Q: The target is a PRC-barrel domain-containing protein from Pseudohalioglobus lutimaris, possibly just one domain of it, and the binder is a nanobody.

Target sequence: MYLMKKQQPVVTSITRARFPQKRKLLGLRGRQLGDVECCGIDLRSGEVKYIELTTPGQNIRIAWCRVGIDEPSGAFRLLGDAGYN

Starting nanobody: DVQLVESGGGLVQAGGSLRLSCAASGFTFSDYLMYWGRQAPGKGREWVSGINTDGSETAYASSVKGRFTISRDNAKNTLYLQMNNLKPEDTALYYCVKYGIRIVGGTFIGPTPSYWGQGTQVTVSS

Backbone model:
Amino acid sequence: MYLMKKQQPVVTSITRARFPQKRKLLGLRGRQLGDVECCGIDLRSGEVKYIELTTPGQNIRIAWCRVGIDEPSGAFRLLGDAGYN
Amino acid sequence: DVQLVESGGGLVQAGGSLRLSCAASGFTFSDYLMYWGRQAPGKGREWVSGINTDGSETAYASSVKGRFTISRDNAKNTLYLQMNNLKPEDTALYYCVKYGIRIVGGTFIGPTPSYWGQGTQVTVSS
């Protein structure tokens, strides 16, 4: 259940949490994009807002709404080409 | 059974203070994010303030920031809201909510059902 009816302002508080197991993030064609160990949870909604993708260069935040589960492997999978459009 | 029972509401003059309590039972209180919401007469529900599992991170609606303080006592399974400098627009039914997110030792375990208290009335006279 969602309590936020209309609450603007721009203030957002995130609490970070680890996943129990490191998971891979797969692209649309199954390519491994990196590892995911952490997520950000919005204290306002209590929902996961993003995952953090660890890459050799830098950590990349990916919105949760663009992430699904790859059922054969249990890995995360992009539902769209976030950041690659 | 999850139960959330709020108390501490009442009638107070503008500029006054109240401390709300929410007694939690039926779940491992320290594993969950919690928040206070309110509903003013004729209005929809409004999120007021949230707190993480150990109380180290808090968040507030802009309308109450600087006046309200959320806290928790995990040993007593109790969530608190200290309300200072109350204004007539703070008049509402205040209720506590268990988020549907379980976190143990900083680790996200998974989603669970959310639960709502019945609420305690706060009325601020001008």

Where is the site?

A: It covers two stretches of the target, Ser13 to Pro20 and Cys39 to Gly46, each part strand and part loop. Numbering is sequential along each chain, with no antibody scheme. All structures and binding effects here are computed, and only experiments could confirm them.

Q: The first trial gives the nanobody valine in place of Gly50 and isoleucine in place of Gly106. What happens?

A: The pair is predicted to impair binding. Gly50 in CDR2 grazes target Leu43, and Gly106 in CDR3 forms a backbone-to-backbone hydrogen bond with target Arg18. The variant has no reliable pose; either branched side chain might crowd its surroundings.

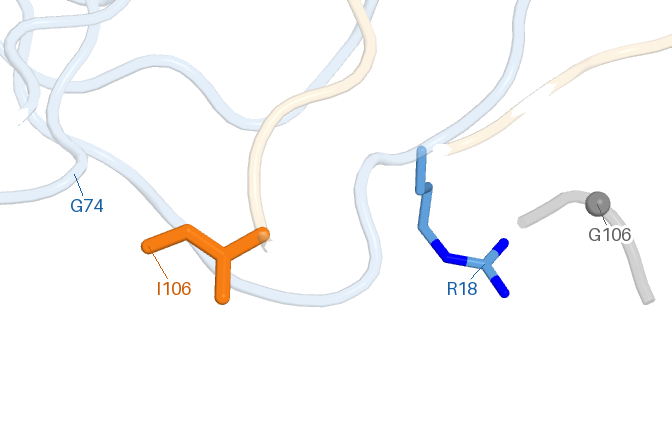
Isoleucine in place of Gly106, overlaid on the earlier pose near target Arg18 and Gly74, with the old residue gray, the new orange and the target blue. These views use one predicted model apiece and draw its polar contacts as dashes; a bond that most other predictions lack is treated as absent in the text.

Q: What about tryptophan in place of Tyr35?

A: This is predicted to be harmful, and the pose becomes uncertain. Tyr35 in CDR1 has no stable contact with the target, so lost contacts cannot explain it. The larger ring may fit poorly.

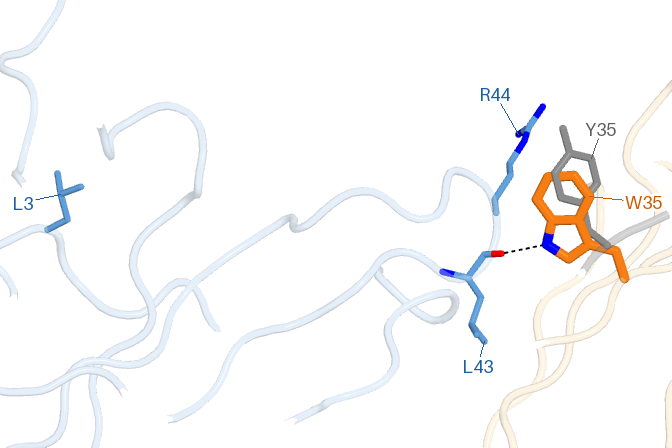
Tryptophan in place of Tyr35, with target Leu3, Leu43 and Arg44.

Q: And aspartate in place of Glu57?

A: It is predicted to improve binding and is carried forward. Both acids at this CDR2 position touch and hydrogen-bond to target Thr15; the shorter one may hold that bond with less flexibility. Elsewhere, nanobody Ile101 gains contact with target Ile41, while nanobody Tyr99 stops packing against target Arg44.

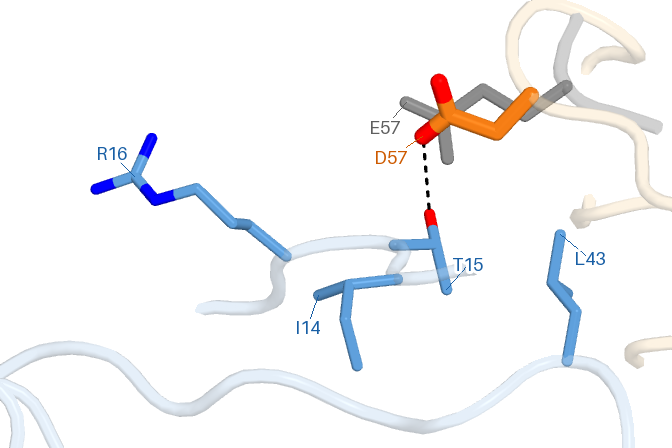
Aspartate in place of Glu57, with target Ile14, Thr15, Arg16 and Leu43.

Q: How do proline in place of Leu33 and asparagine in place of Tyr99 fare?

A: Together they are predicted to impair binding severely. Leu33 in CDR1 rests against target Thr15 and Leu43, while Tyr99 in CDR3 hydrogen-bonds to the backbone of target Leu43 and Arg44. No dependable pose remains. Both edits remove nonpolar surface, and either could be responsible.

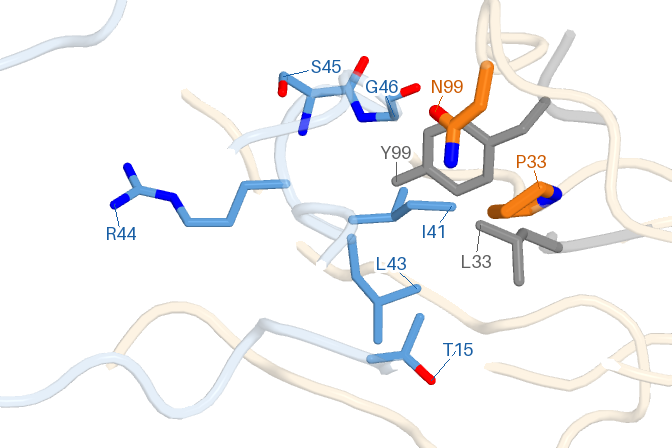
Proline in place of Leu33 and asparagine in place of Tyr99, with target Thr15, Ile41 and Leu43 to Gly46.

Q: What does proline in place of Tyr99 do alone?

A: It is predicted to be very harmful, leaving no trustworthy pose. Besides its hydrogen bonds, the tyrosine lies against target Ser45 and Gly46. Proline lacks that reach and may distort the base of CDR3.

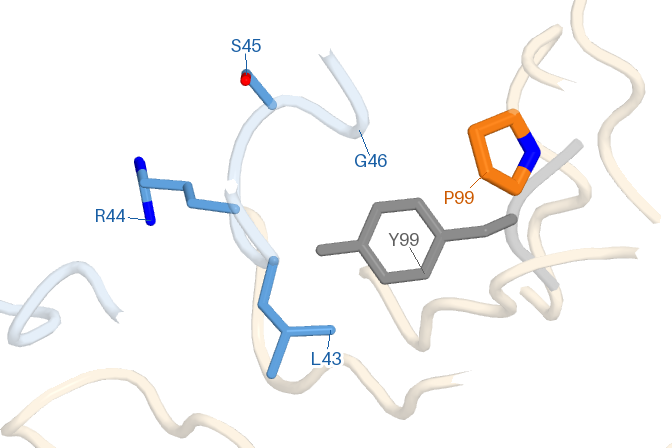
Proline in place of Tyr99, with target Leu43 to Gly46.

Q: And glycine in place of Thr107?

A: This edit is predicted to impair binding sharply. Thr107 in CDR3 sits against target Pro20, and the variant cannot be placed with confidence. Glycine removes that side chain and probably loosens the loop.

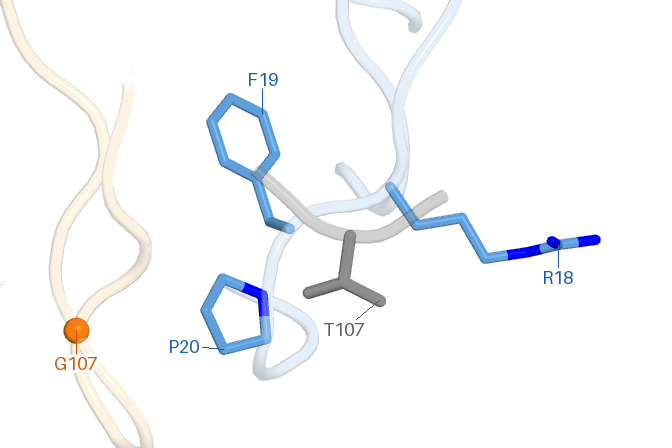
Glycine in place of Thr107, overlaid on the earlier pose near target Arg18, Phe19 and Pro20.

Q: What comes of phenylalanine in place of Tyr35 with methionine in place of Tyr99?

A: The combination is predicted to be helpful, and both edits stay. Position 35 still has no lasting target contact. Met99 gives up the tyrosine's hydrogen bonds and packs against target Leu43, while nanobody Phe108 gains contact with target Ile41. Those bonds are thus dispensable here, and nonpolar packing may compensate, though neither edit can be credited alone.

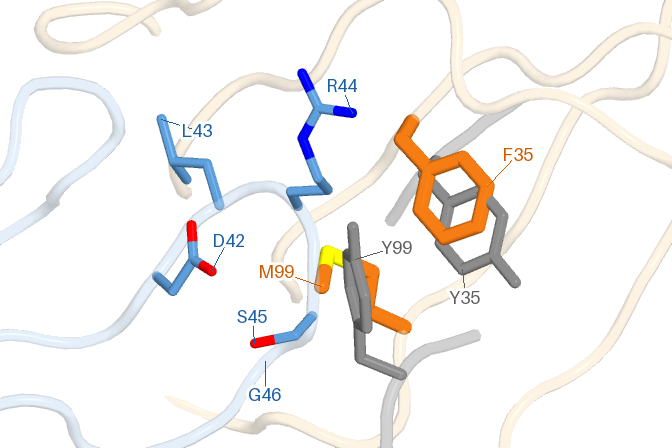
Phenylalanine in place of Tyr35 and methionine in place of Tyr99, with target Asp42 to Gly46.

Q: How about tyrosine in place of Thr58 and serine in place of Ile103?

A: These are predicted to be very harmful. Thr58 in CDR2 only brushes target Leu43, and Ile103 in CDR3 lightly touches target Ala17 and Ile41. Such slight contacts hardly explain why the pose becomes unreliable; added bulk or lost hydrophobicity could contribute.

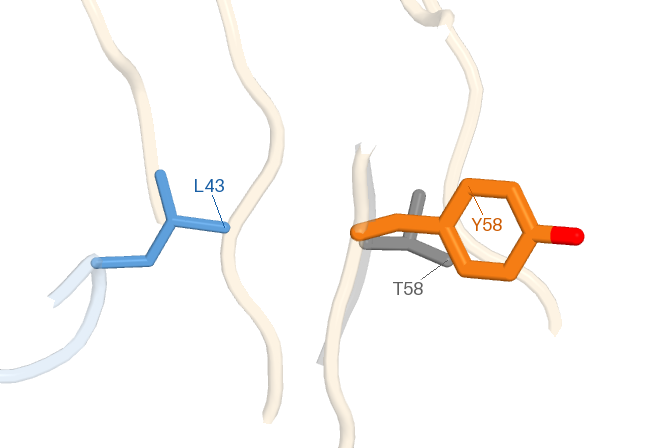
Tyrosine in place of Thr58, with target Leu43.

Q: And isoleucine in place of both Thr58 and Phe108?

A: This trial is predicted to improve binding and becomes the best design so far. Position 58 still just skims target Leu43. Ile108 in CDR3 keeps the backbone bond to target Arg18 and the contact with Ile41, and also packs against target Ala17, Arg18 and Phe19. A branched side chain may fit this largely nonpolar patch better than a flat ring, although the edits are not tested separately.

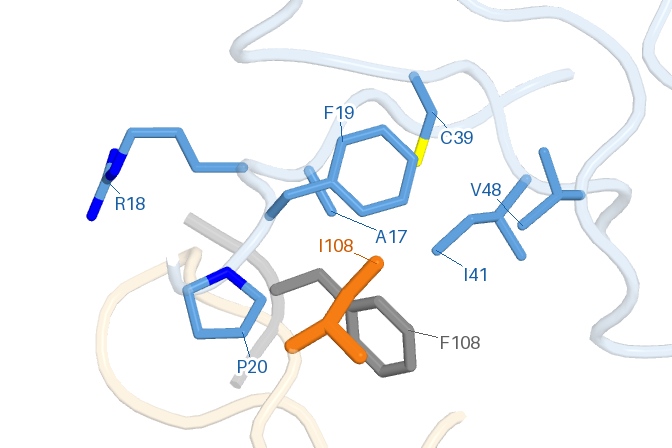
Isoleucine in place of Phe108, with target Ala17 to Pro20, Cys39, Ile41 and Val48.

Q: What about aspartate in place of Gly106 with valine in place of Thr107?

A: They are predicted to be harmless but no advance, so neither is kept. Asp106 retains the backbone bond and adds packing against target Arg18. Valine, shaped like threonine, still meets target Pro20. However, the hydrogen bonds from nanobody positions 105 and 107 to Arg18 disappear, so gains and losses may cancel.

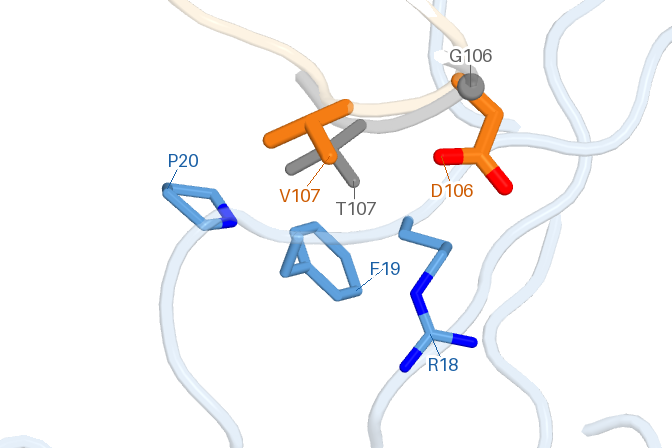
Aspartate in place of Gly106 and valine in place of Thr107, with target Arg18, Phe19 and Pro20.

Q: Does leucine in place of Ile101 matter?

A: It is predicted to leave binding about the same and is not adopted. Ile101 in CDR3 grazes target Ile41 and Gly46. Leucine packs more fully against Ile41, but nanobody Ile108 loses its packing on target Arg18, perhaps an even trade.

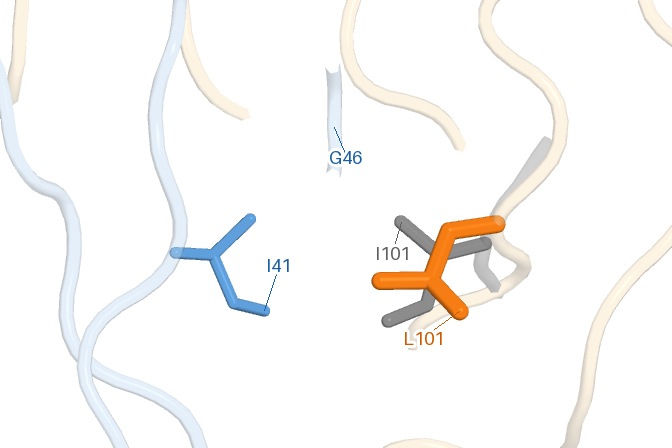
Leucine in place of Ile101, with target Ile41 and Gly46.

Q: What if aspartate in place of Gly106 comes with tryptophan in place of Thr107?

A: That is predicted to impair binding greatly, with no credible pose preserving the contacts to target Arg18 and Pro20. Since Asp106 is tolerated alongside valine, the tryptophan is the likely cause, probably through its bulk.

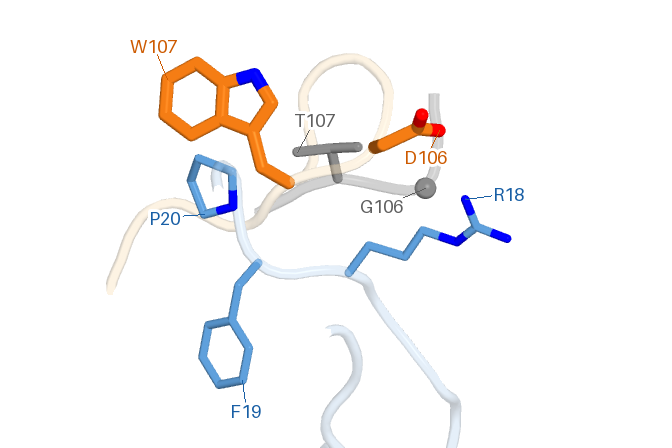
Aspartate in place of Gly106 and tryptophan in place of Thr107, with target Arg18, Phe19 and Pro20.

Q: And alanine in place of Ile103?

A: Shortening this side chain is predicted to be harmful. The isoleucine's light contacts with target Ala17 and Ile41 vanish, suggesting that even marginal hydrophobic cover counts here.

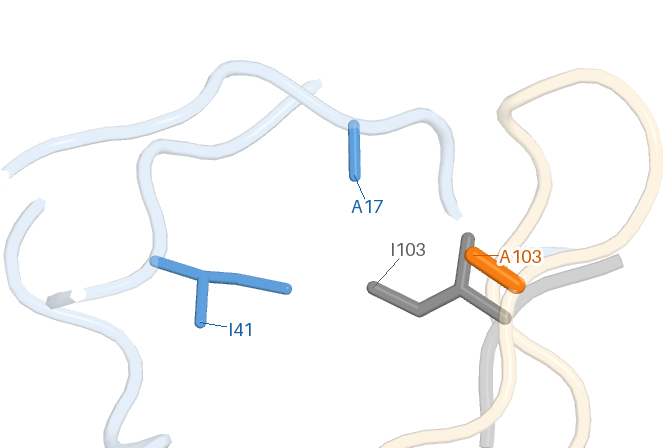
Alanine in place of Ile103, with target Ala17 and Ile41.

Q: How does leucine in place of Asn52 fare with tryptophan in place of Thr107?

A: The two are predicted to be very harmful, and the pose is uncertain. Asn52 in CDR2 hydrogen-bonds to target Thr15, which a leucine side chain cannot do. Tryptophan may again crowd target Pro20, so the leucine's share is unknown.

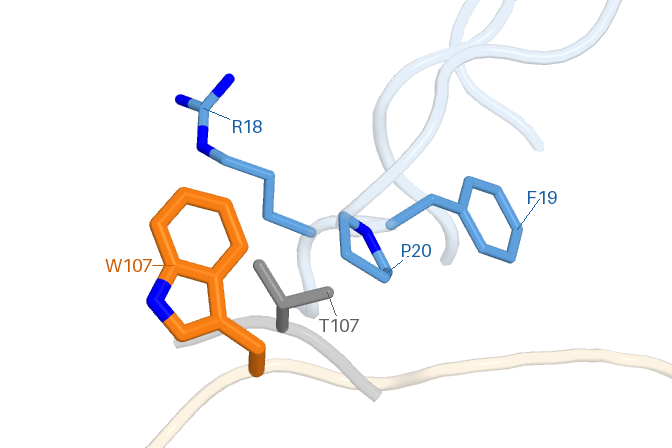
Tryptophan in place of Thr107, with target Arg18, Phe19 and Pro20.

Q: What about isoleucine in place of Ala59 and phenylalanine in place of Thr107?

A: This pairing is predicted to impair binding badly, giving no convincing pose. Ala59 in CDR2 nestles against target Ser13 and Leu43, and Thr107 against target Pro20. Either spot may lack room for a larger residue.

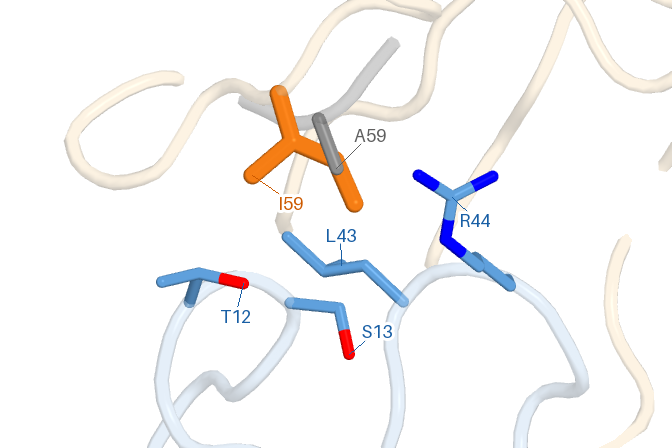
Isoleucine in place of Ala59, with target Thr12, Ser13, Leu43 and Arg44.

Q: And proline in place of Gly105 with phenylalanine in place of Gly106?

A: These edits are predicted to be highly harmful. Both CDR3 glycines bond to target Arg18 through their backbones, and no reliable pose survives their replacement. Proline may restrict the turn, or the ring may not fit.

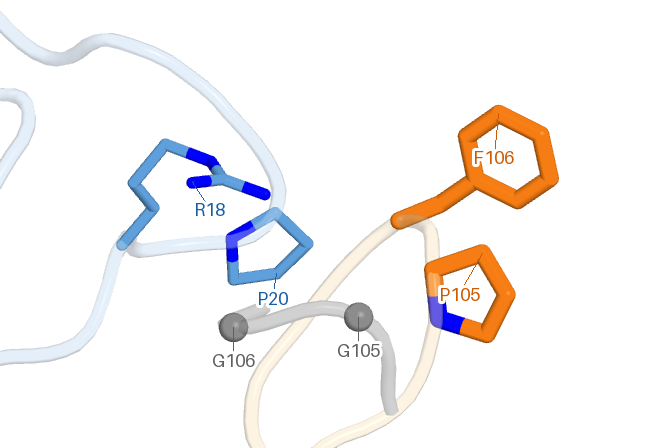
Proline in place of Gly105 and phenylalanine in place of Gly106, overlaid on the earlier pose near target Arg18 and Pro20.

Q: What happens with arginine in place of Asn52 and glutamate in place of Gly106?

A: They are predicted to impair binding. Arg52 keeps a hydrogen bond to target Thr15 and adds one to the backbone of target Arg16, while Glu106 keeps its backbone bond and packs against target Arg18. Yet packing on Thr15 by nanobody positions 33 and 52 is lost, as are the bonds from 105 and 107 to Arg18. These losses seem to outweigh the gains.

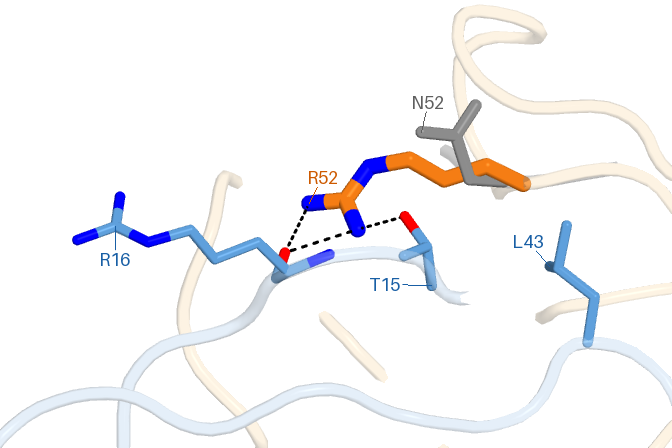
Arginine in place of Asn52, with target Thr15, Arg16 and Leu43.

Q: Which design comes out best overall?

A: The one carrying Phe35, Asp57, Ile58, Met99 and Ile108. It is predicted to improve binding greatly over the start, with moderate confidence in the modelled interface.

Its sequence: DVQLVESGGGLVQAGGSLRLSCAASGFTFSDYLMFWGRQAPGKGREWVSGINTDGSDIAYASSVKGRFTISRDNAKNTLYLQMNNLKPEDTALYYCVKMGIRIVGGTIIGPTPSYWGQGTQVTVSS

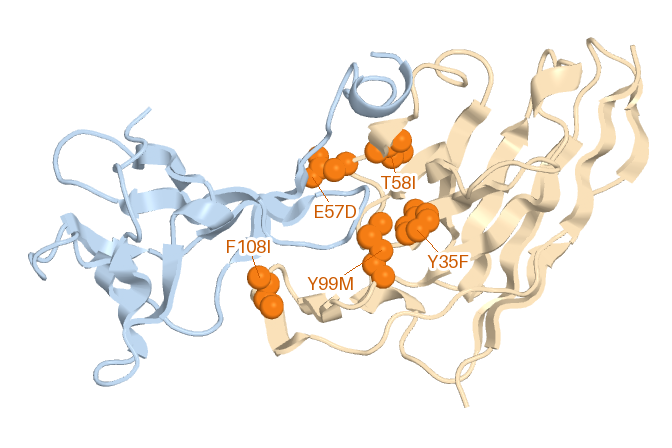
The whole final complex, with the target pale blue, the nanobody pale orange and side chains changed from the start as orange spheres.

Q: What does this target want from a binder?

A: The predictions favor a CDR3 whose backbone at 105, 106 and 108 hydrogen-bonds to target Arg18. They favor a compact threonine or valine at 107 against target Pro20, and isoleucine at 108, with another at 103, by the target's Ala17 and Ile41.

Target Leu43 suits nonpolar neighbours, supplied by nanobody Leu33, Ala59, Met99 and framework Trp47, which also bonds to its backbone. Target Thr15 suits short polar partners, nanobody Asn52 and Asp57.

In the nanobody, the predictions argue against glycine or aromatic rings at 107, proline at 99, tryptophan at 35 and shrinking Ile103. Replacing glycines 50, 105 or 106 brings no predicted gain, though those edits are only seen in pairs.